The binder covered a stretch of helical surface, and the loops bordering it, on a DNA-entry nuclease from Lactobacillaceae. It was a minibinder of 75 residues. Every structure and binding outcome described here was computed, and nothing was measured.

Target sequence, possibly a single domain of the nuclease: MTDANALLNKSLMPTTKREPLTWNPTGWHNKKTAHGWLYNRSHLIGYQLTGENNNPKNLMTGTQTLNTPLMLAHEMDIAYYLKQSTGHYVRYEVKPIFRGNELVARGVQMRAQSIGDNQVYFNVYIFNIEPGYTINYADGTSTKN

Starting binder: MKLDKSNKEELYNSLKAVAVEFEKDGEFELAEFAEEIMAILSLPEFNYDDPEDRAYIEPYLKVAERALERKEERQ

Backbone model:
Amino acid sequence: MTDANALLNKSLMPTTKREPLTWNPTGWHNKKTAHGWLYNRSHLIGYQLTGENNNPKNLMTGTQTLNTPLMLAHEMDIAYYLKQSTGHYVRYEVKPIFRGNELVARGVQMRAQSIGDNQVYFNVYIFNIEPGYTINYADGTSTKN
Amino acid sequence: MKLDKSNKEELYNSLKAVAVEFEKDGEFELAEFAEEIMAILSLPEFNYDDPEDRAYIEPYLKVAERALERKEERQ
């Protein structure tokens, strides 16, 4: 799985609703949980930032909590900055972290840097876990704790 | 605009109003996010008074509140 990398600007941001996702990332063994669904088709670089949607290279099997709220919080920070000015740019990289030949990432590294100022600057790791469940990252199966 | 976290029903109604406002502003991902929280609240197994369920949803509520604060700042 390769990193997603982009130079973001307001001009890339979509003005329309996202269409439903149709492609299943690796390890897609989804199930209902007490709080919804175990997995979401998680964009590496969020739809609100680039308008890129059903691209397999920009999708991973992510837990509900990894996808929303944890990744979303940081994506919102970028989106807010980009919306302030058409002259605002952010270099953004999302790296899914796989162990060996496992089909589901253990987590994602999200790195962002605004250009020409220091208003957006973060380097975070978000673990691909869901409360109440133990995930087998080799194949995406899971057990309730 | 502010989330009413007094109980499940008040929070649900607050989020419904929030989703409408985000849709009106063209903030479709945030509207969908508010609706996702509403869906969690509506699950038959979800108990708003249970500490574990409250801990699960609290990060969601913090993100939603941050989004609302930013919407007011842009006014």

The binder's second and third helices lay against a target surface running from Gln64 and Thr68 through Pro69, Leu72, Ala73 and Met76 to Asp77, Tyr80 and Lys83. Acidic binder residues met the target's Lys17 and Arg18 in one loop, while the binder's Leu43, Phe46, Asp53 and Tyr56 gathered around His35 in another. Each trial edited the parent, meaning the best binder up to that point.

## Trial 1: Tyr56His

With Tyr56His, in the third helix, predicted affinity fell. The tyrosine had packed against the target's His35, Glu130 and Pro131 and hydrogen-bonded to Gln64 and Glu130. Histidine kept the contacts with His35 and Gln64 and added a hydrogen bond to His35, but lost Glu130 and Pro131. The smaller ring was probably too short to span both target loops.

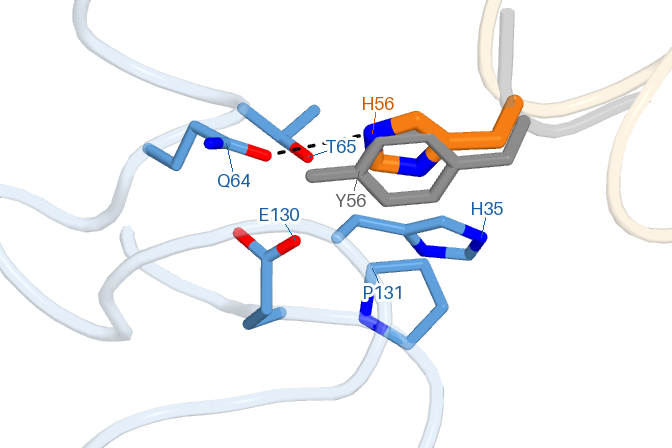
Tyr56His beside the target's His35, Gln64, Thr65, Glu130 and Pro131, with the old side chain gray, the new one orange and target residues blue. Only one of the repeated predictions is pictured each time, with dashes for its possible hydrogen bonds; only those that persist from model to model count as bonds in the text.

## Trial 2: Glu27Asp and Glu45Phe

The loop edits Glu27Asp and Glu45Phe were together computed to be strongly unfavorable. Aspartate preserved the salt bridge to the target's Lys83. Glu45 had only grazed the target's Ala34, and phenylalanine found no stable partner. An exposed aromatic ring may have been costly, but these small contact changes did not explain so large a drop or show which edit caused it.

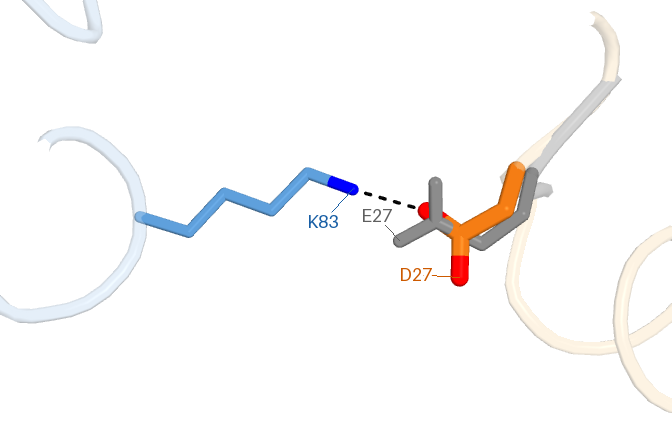
Glu27Asp near the target's Lys83.

## Trial 3: Glu23His

Computed binding went down with Glu23His, in the first helix. Glutamate had formed a salt bridge with the target's Lys17, whereas histidine, usually uncharged, made no lasting contact. The binder's Glu36 also lost its hydrogen bond to Thr68, and Phe33 slipped off Pro69, suggesting that the charge pair helped seat the neighboring helix.

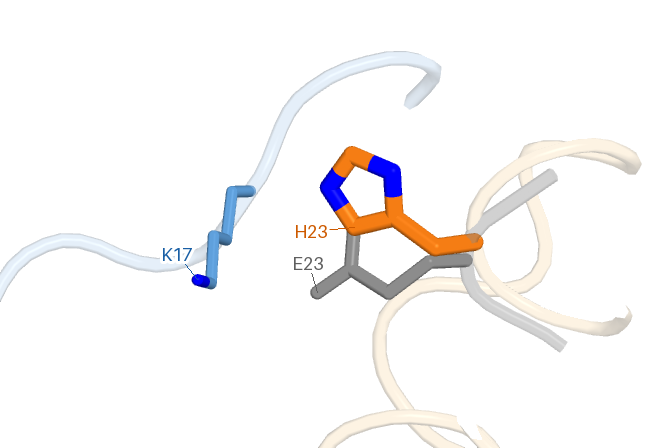
Glu23His with the target's Lys17.

## Trial 4: Glu73Asp

Glu73Asp, near the end of the third helix, left predicted affinity about level. Glutamate had hydrogen-bonded to the target's Tyr80, which the shorter aspartate scarcely reached. That bond appeared to contribute little, and the parent was kept.

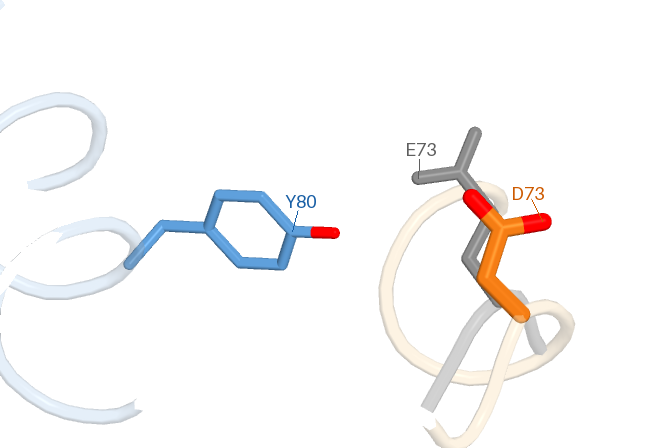
Glu73Asp next to the target's Tyr80.

## Trial 5: Phe46Tyr

The loop edit Phe46Tyr was expected neither to help nor to hurt. Both rings packed against the target's His35, and the added hydroxyl gained no hydrogen bond across the interface. Either aromatic residue seemed adequate, and Phe46 stayed.

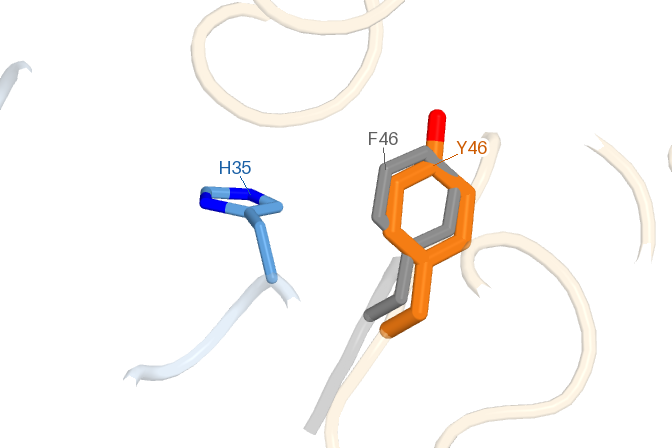
Phe46Tyr against the target's His35.

## Trial 6: Glu23Ala and Glu73Ser

Combining Glu23Ala with Glu73Ser gave a design that scored below the parent in predicted binding. Alanine gave up the salt bridge to the target's Lys17, and serine lost the hydrogen bond to Tyr80. Since the latter bond had been dispensable in trial 4, and replacing Glu23 alone had been unfavorable in trial 3, the missing salt bridge was the likelier cause.

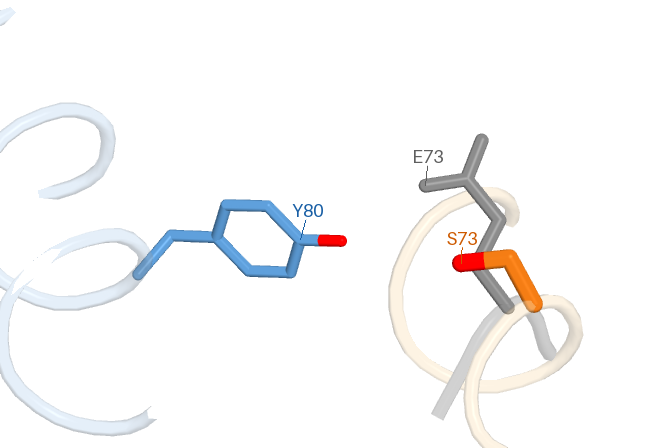
Glu73Ser beside the target's Tyr80.

## Trial 7: Glu32Arg and Glu36Val

Glu32Arg and Glu36Val, both in the second helix, sent computed binding sharply down. Position 32 had formed a salt bridge with the target's Arg18 and now placed a positive charge beside it. Valine could not replace the hydrogen bond from Glu36 to the target's Thr68. Repulsion and the lost bond were both plausible causes, and the trial did not separate them.

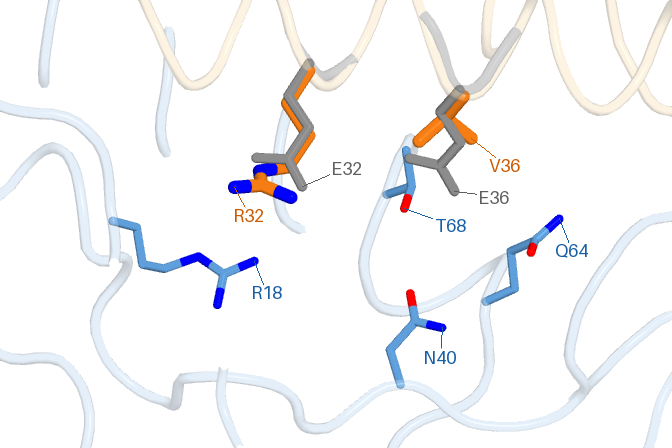
Glu32Arg and Glu36Val with the target's Arg18, Asn40, Gln64 and Thr68.

## Trial 8: Tyr60His and Arg74Leu

With Tyr60His and Arg74Leu, both in the third helix, predicted affinity rose. Histidine kept only the packing on the target's Pro69, giving up the tyrosine's hydrogen bonds to Gln64 and the Thr68 backbone. Leucine packed against the target's Tyr80, Lys83 and Gln84, where arginine had touched only Tyr80. The binder's Glu29 also gained a salt bridge to Arg18.

Leucine may have suited the nonpolar parts of those side chains while removing a positive charge near Lys83, though neither edit was tested alone. Both were carried forward in the new parent.

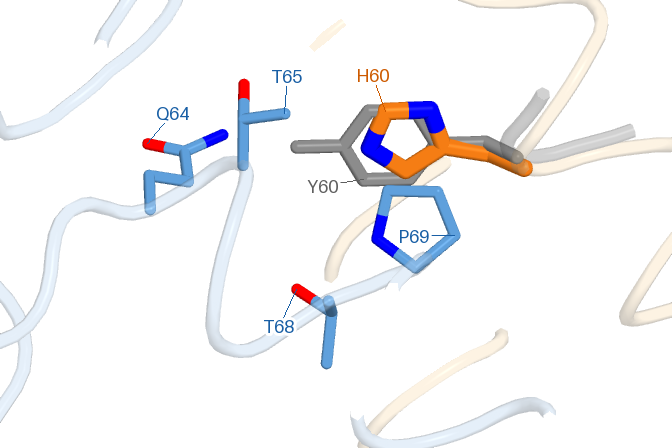
Tyr60His among the target's Gln64, Thr65, Thr68 and Pro69.

## Trial 9: Glu23His and Glu27Thr

Glu23His paired with Glu27Thr was expected to hurt binding. The glutamates had formed salt bridges with the target's Lys17 and Lys83, and their replacements hardly reached these lysines. The new bridge from the binder's Glu29 to Arg18 disappeared too. The result fit a need for acid at position 23, but left the separate cost at position 27 unknown.

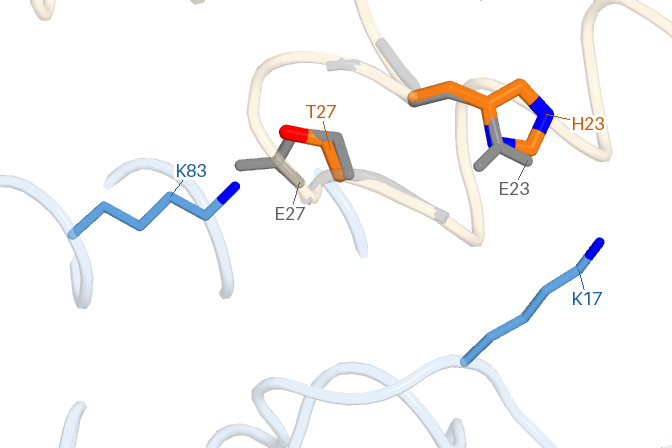
Glu23His and Glu27Thr with the target's Lys17 and Lys83.

## Trial 10: Asp53Gly and His60Ser

Computed binding was essentially unchanged by Asp53Gly and His60Ser, in the third helix. Glycine dropped the hydrogen bond to the target's His35, while serine still packed on Pro69 as histidine had. The binder's Tyr56 traded its bond to Gln64 for one to Thr65. Unless the edits offset each other, neither original side chain was critical. The parent was retained.

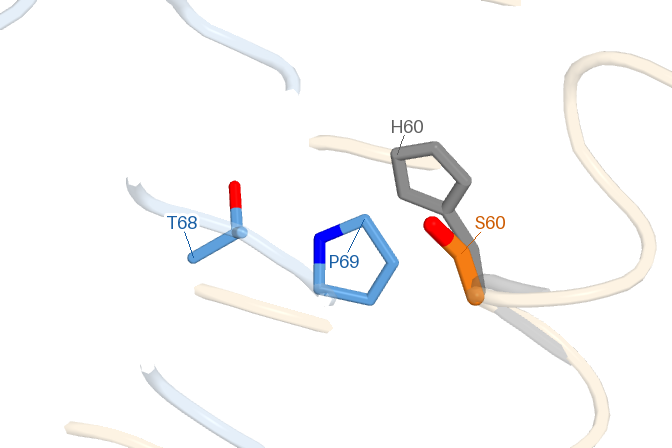
His60Ser by the target's Thr68 and Pro69.

## Trial 11: Val63Met and Leu74Tyr

The third-helix edits Val63Met and Leu74Tyr were computed to be unfavorable. Methionine packed on the target's Pro69, Leu72, Ala73 and Met76, covering much the same patch as valine. Tyrosine kept Tyr80 but lost leucine's contacts with Lys83 and Gln84. The binder's Glu29 also let go of Arg18, and Tyr56 of Gln64 and Pro131. Extra bulk at either position may have shifted the binder.

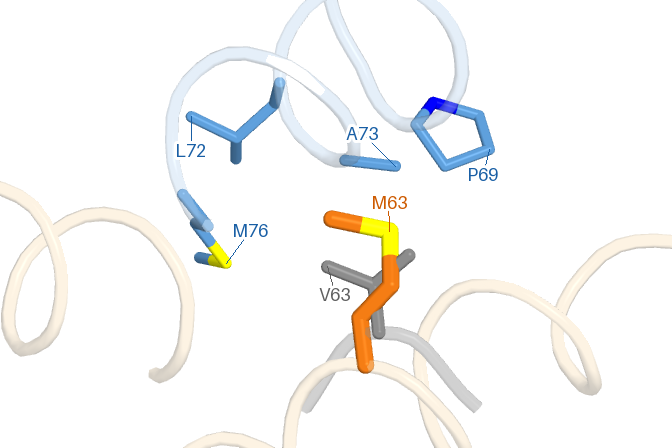
Val63Met against the target's Pro69, Leu72, Ala73 and Met76.

## Trial 12: Glu45Ile

Predicted affinity fell with the loop edit Glu45Ile. Isoleucine packed on the target's Ala34, which glutamate had only brushed, while the binder's Tyr56 lost its bond to Gln64. That bond had also gone in trial 10 without a net cost, so the contacts did not explain the decline. Together with trial 2, this hinted that position 45 was better left polar.

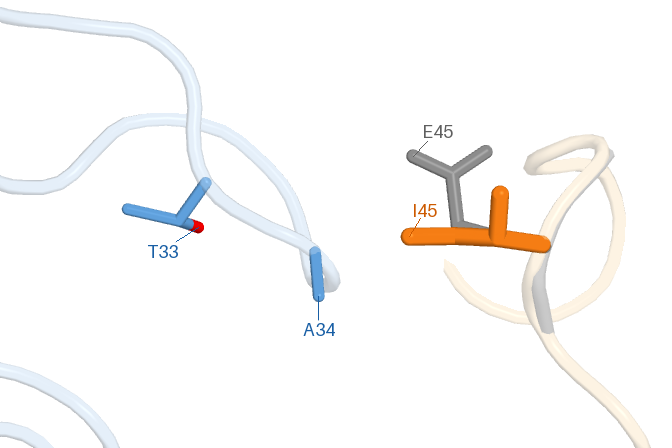
Glu45Ile near the target's Thr33 and Ala34.

## Trial 13: Arg70Tyr

Arg70Tyr, in the third helix, scored above the parent in predicted binding. Arginine had formed a salt bridge with the target's Asp77 and packed on Tyr80. Tyrosine packed on Met76, Asp77 and Tyr80 and hydrogen-bonded to Asp77. The binder's Arg66 still supplied a salt bridge to Asp77 and gained a bond to the Ala73 backbone, although Tyr56 lost its bond to Gln64.

The ring probably covered this partly nonpolar patch better while its hydroxyl satisfied the acid. This edit was carried forward in the new parent.

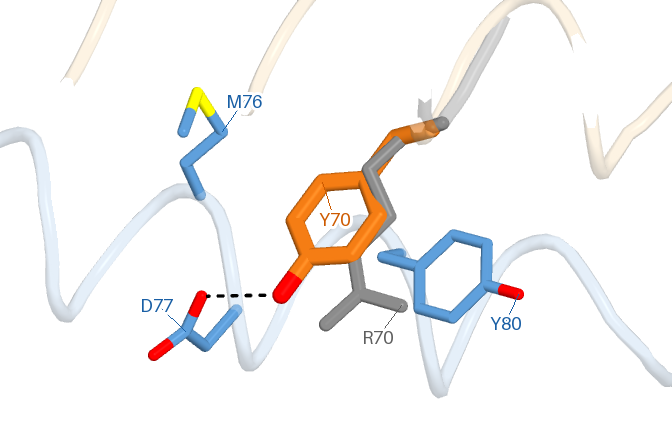
Arg70Tyr with the target's Met76, Asp77 and Tyr80.

## Trial 14: Glu32Asp

Glu32Asp made little difference to computed binding. The shorter acid in the second helix switched its salt bridge from the target's Arg18 to Lys17, and the binder's Asp53 lost its bond to His35. With two basic partners nearby, charge seemed to matter more than length. Glu32 was kept.

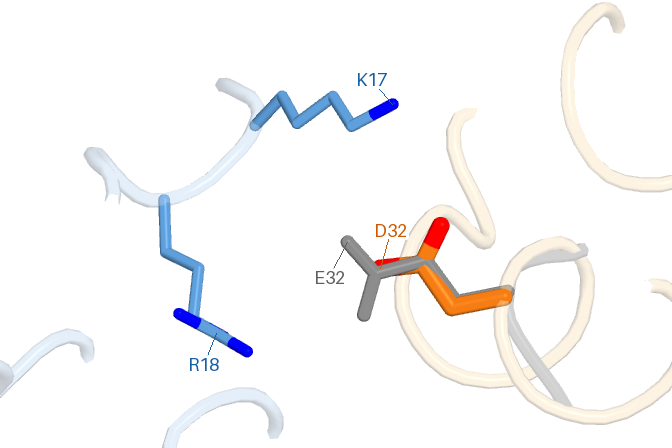
Glu32Asp beside the target's Lys17 and Arg18.

## Trial 15: Arg66Asn and Leu74Asp

Predicted affinity fell steeply with Arg66Asn and Leu74Asp, both in the third helix. Arginine had paired with the target's Asp77, bonded to the Ala73 backbone and packed on Met76, but asparagine merely grazed Met76. Aspartate lost leucine's packing on Tyr80, Lys83 and Gln84, retaining only a faint touch on Tyr80. Both short polar side chains left target surface uncovered, and either could have driven the loss.

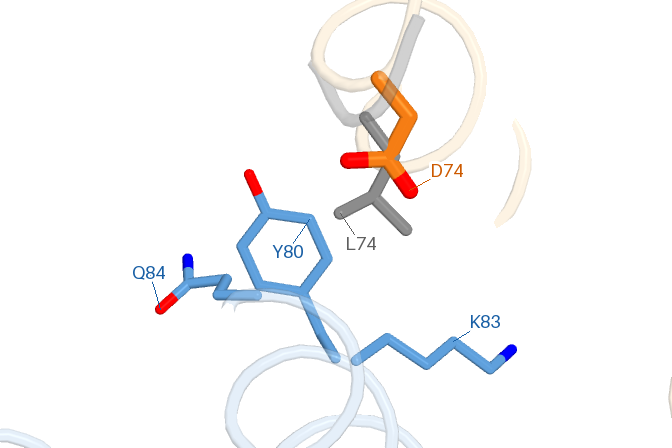
Leu74Asp near the target's Tyr80, Lys83 and Gln84.

## Trial 16: Val63Phe and Leu74Ile

Val63Phe with Leu74Ile was computed to be highly unfavorable. Phenylalanine reached the same target residues as valine: Pro69, Leu72, Ala73 and Met76. Isoleucine, branched closer to the backbone than leucine, touched only Tyr80 and lost Lys83 and Gln84. The binder's Glu29 came away from Arg18 and Tyr47, and Arg66 lost its backbone bond to Ala73. The large ring may have propped the interface apart, or isoleucine may have fitted poorly.

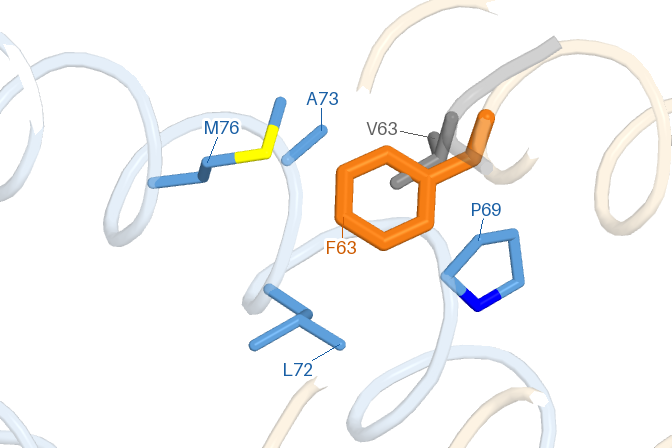
Val63Phe against the target's Pro69, Leu72, Ala73 and Met76.

## The resulting design

The best design came from trial 13 and carried Tyr60His, Arg70Tyr and Arg74Leu. Its predicted binding was far above that of the starting binder, and its interface was modelled with confidence.

Final binder: MKLDKSNKEELYNSLKAVAVEFEKDGEFELAEFAEEIMAILSLPEFNYDDPEDRAYIEPHLKVAERALEYKEELQ

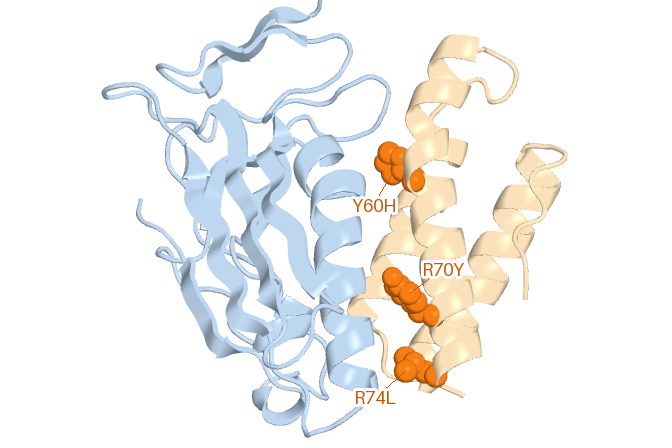
The whole final complex, with the target pale blue, the binder pale orange and side chains that differ from the start as orange spheres.

## What the predictions favored

Along the target's helical face, the predictions favored close nonpolar packing. The binder's Leu30, Phe33 and Val63 covered the patch around Pro69, Leu72 and Met76. Tyrosine at position 70, against Met76, Asp77 and Tyr80, was the one improvement traced to a single edit. Arg66 supplied the charge for Asp77, and of the residues tried at position 74, only leucine reached Lys83 and Gln84. Designs that enlarged Val63 or replaced Arg66 or Leu74 all fared worse, though always through paired edits.

Around that face, the predictions favored acids opposite the target's Lys17 and Arg18: glutamate at binder position 23 and either acid at 32. Glu27 opposite Lys83 and Glu36 opposite Thr68 were worth keeping, although neither was tested alone. Near the target's His35, either phenylalanine or tyrosine served at position 46, while position 56 favored a tyrosine long enough to reach Glu130 and Pro131. Positions 53, 60 and 73 appeared more tolerant.

The changes to avoid, by these predictions, were removing the acid at position 23, placing a positive charge beside the target's Arg18, shortening Tyr56, and putting a hydrophobic side chain at position 45.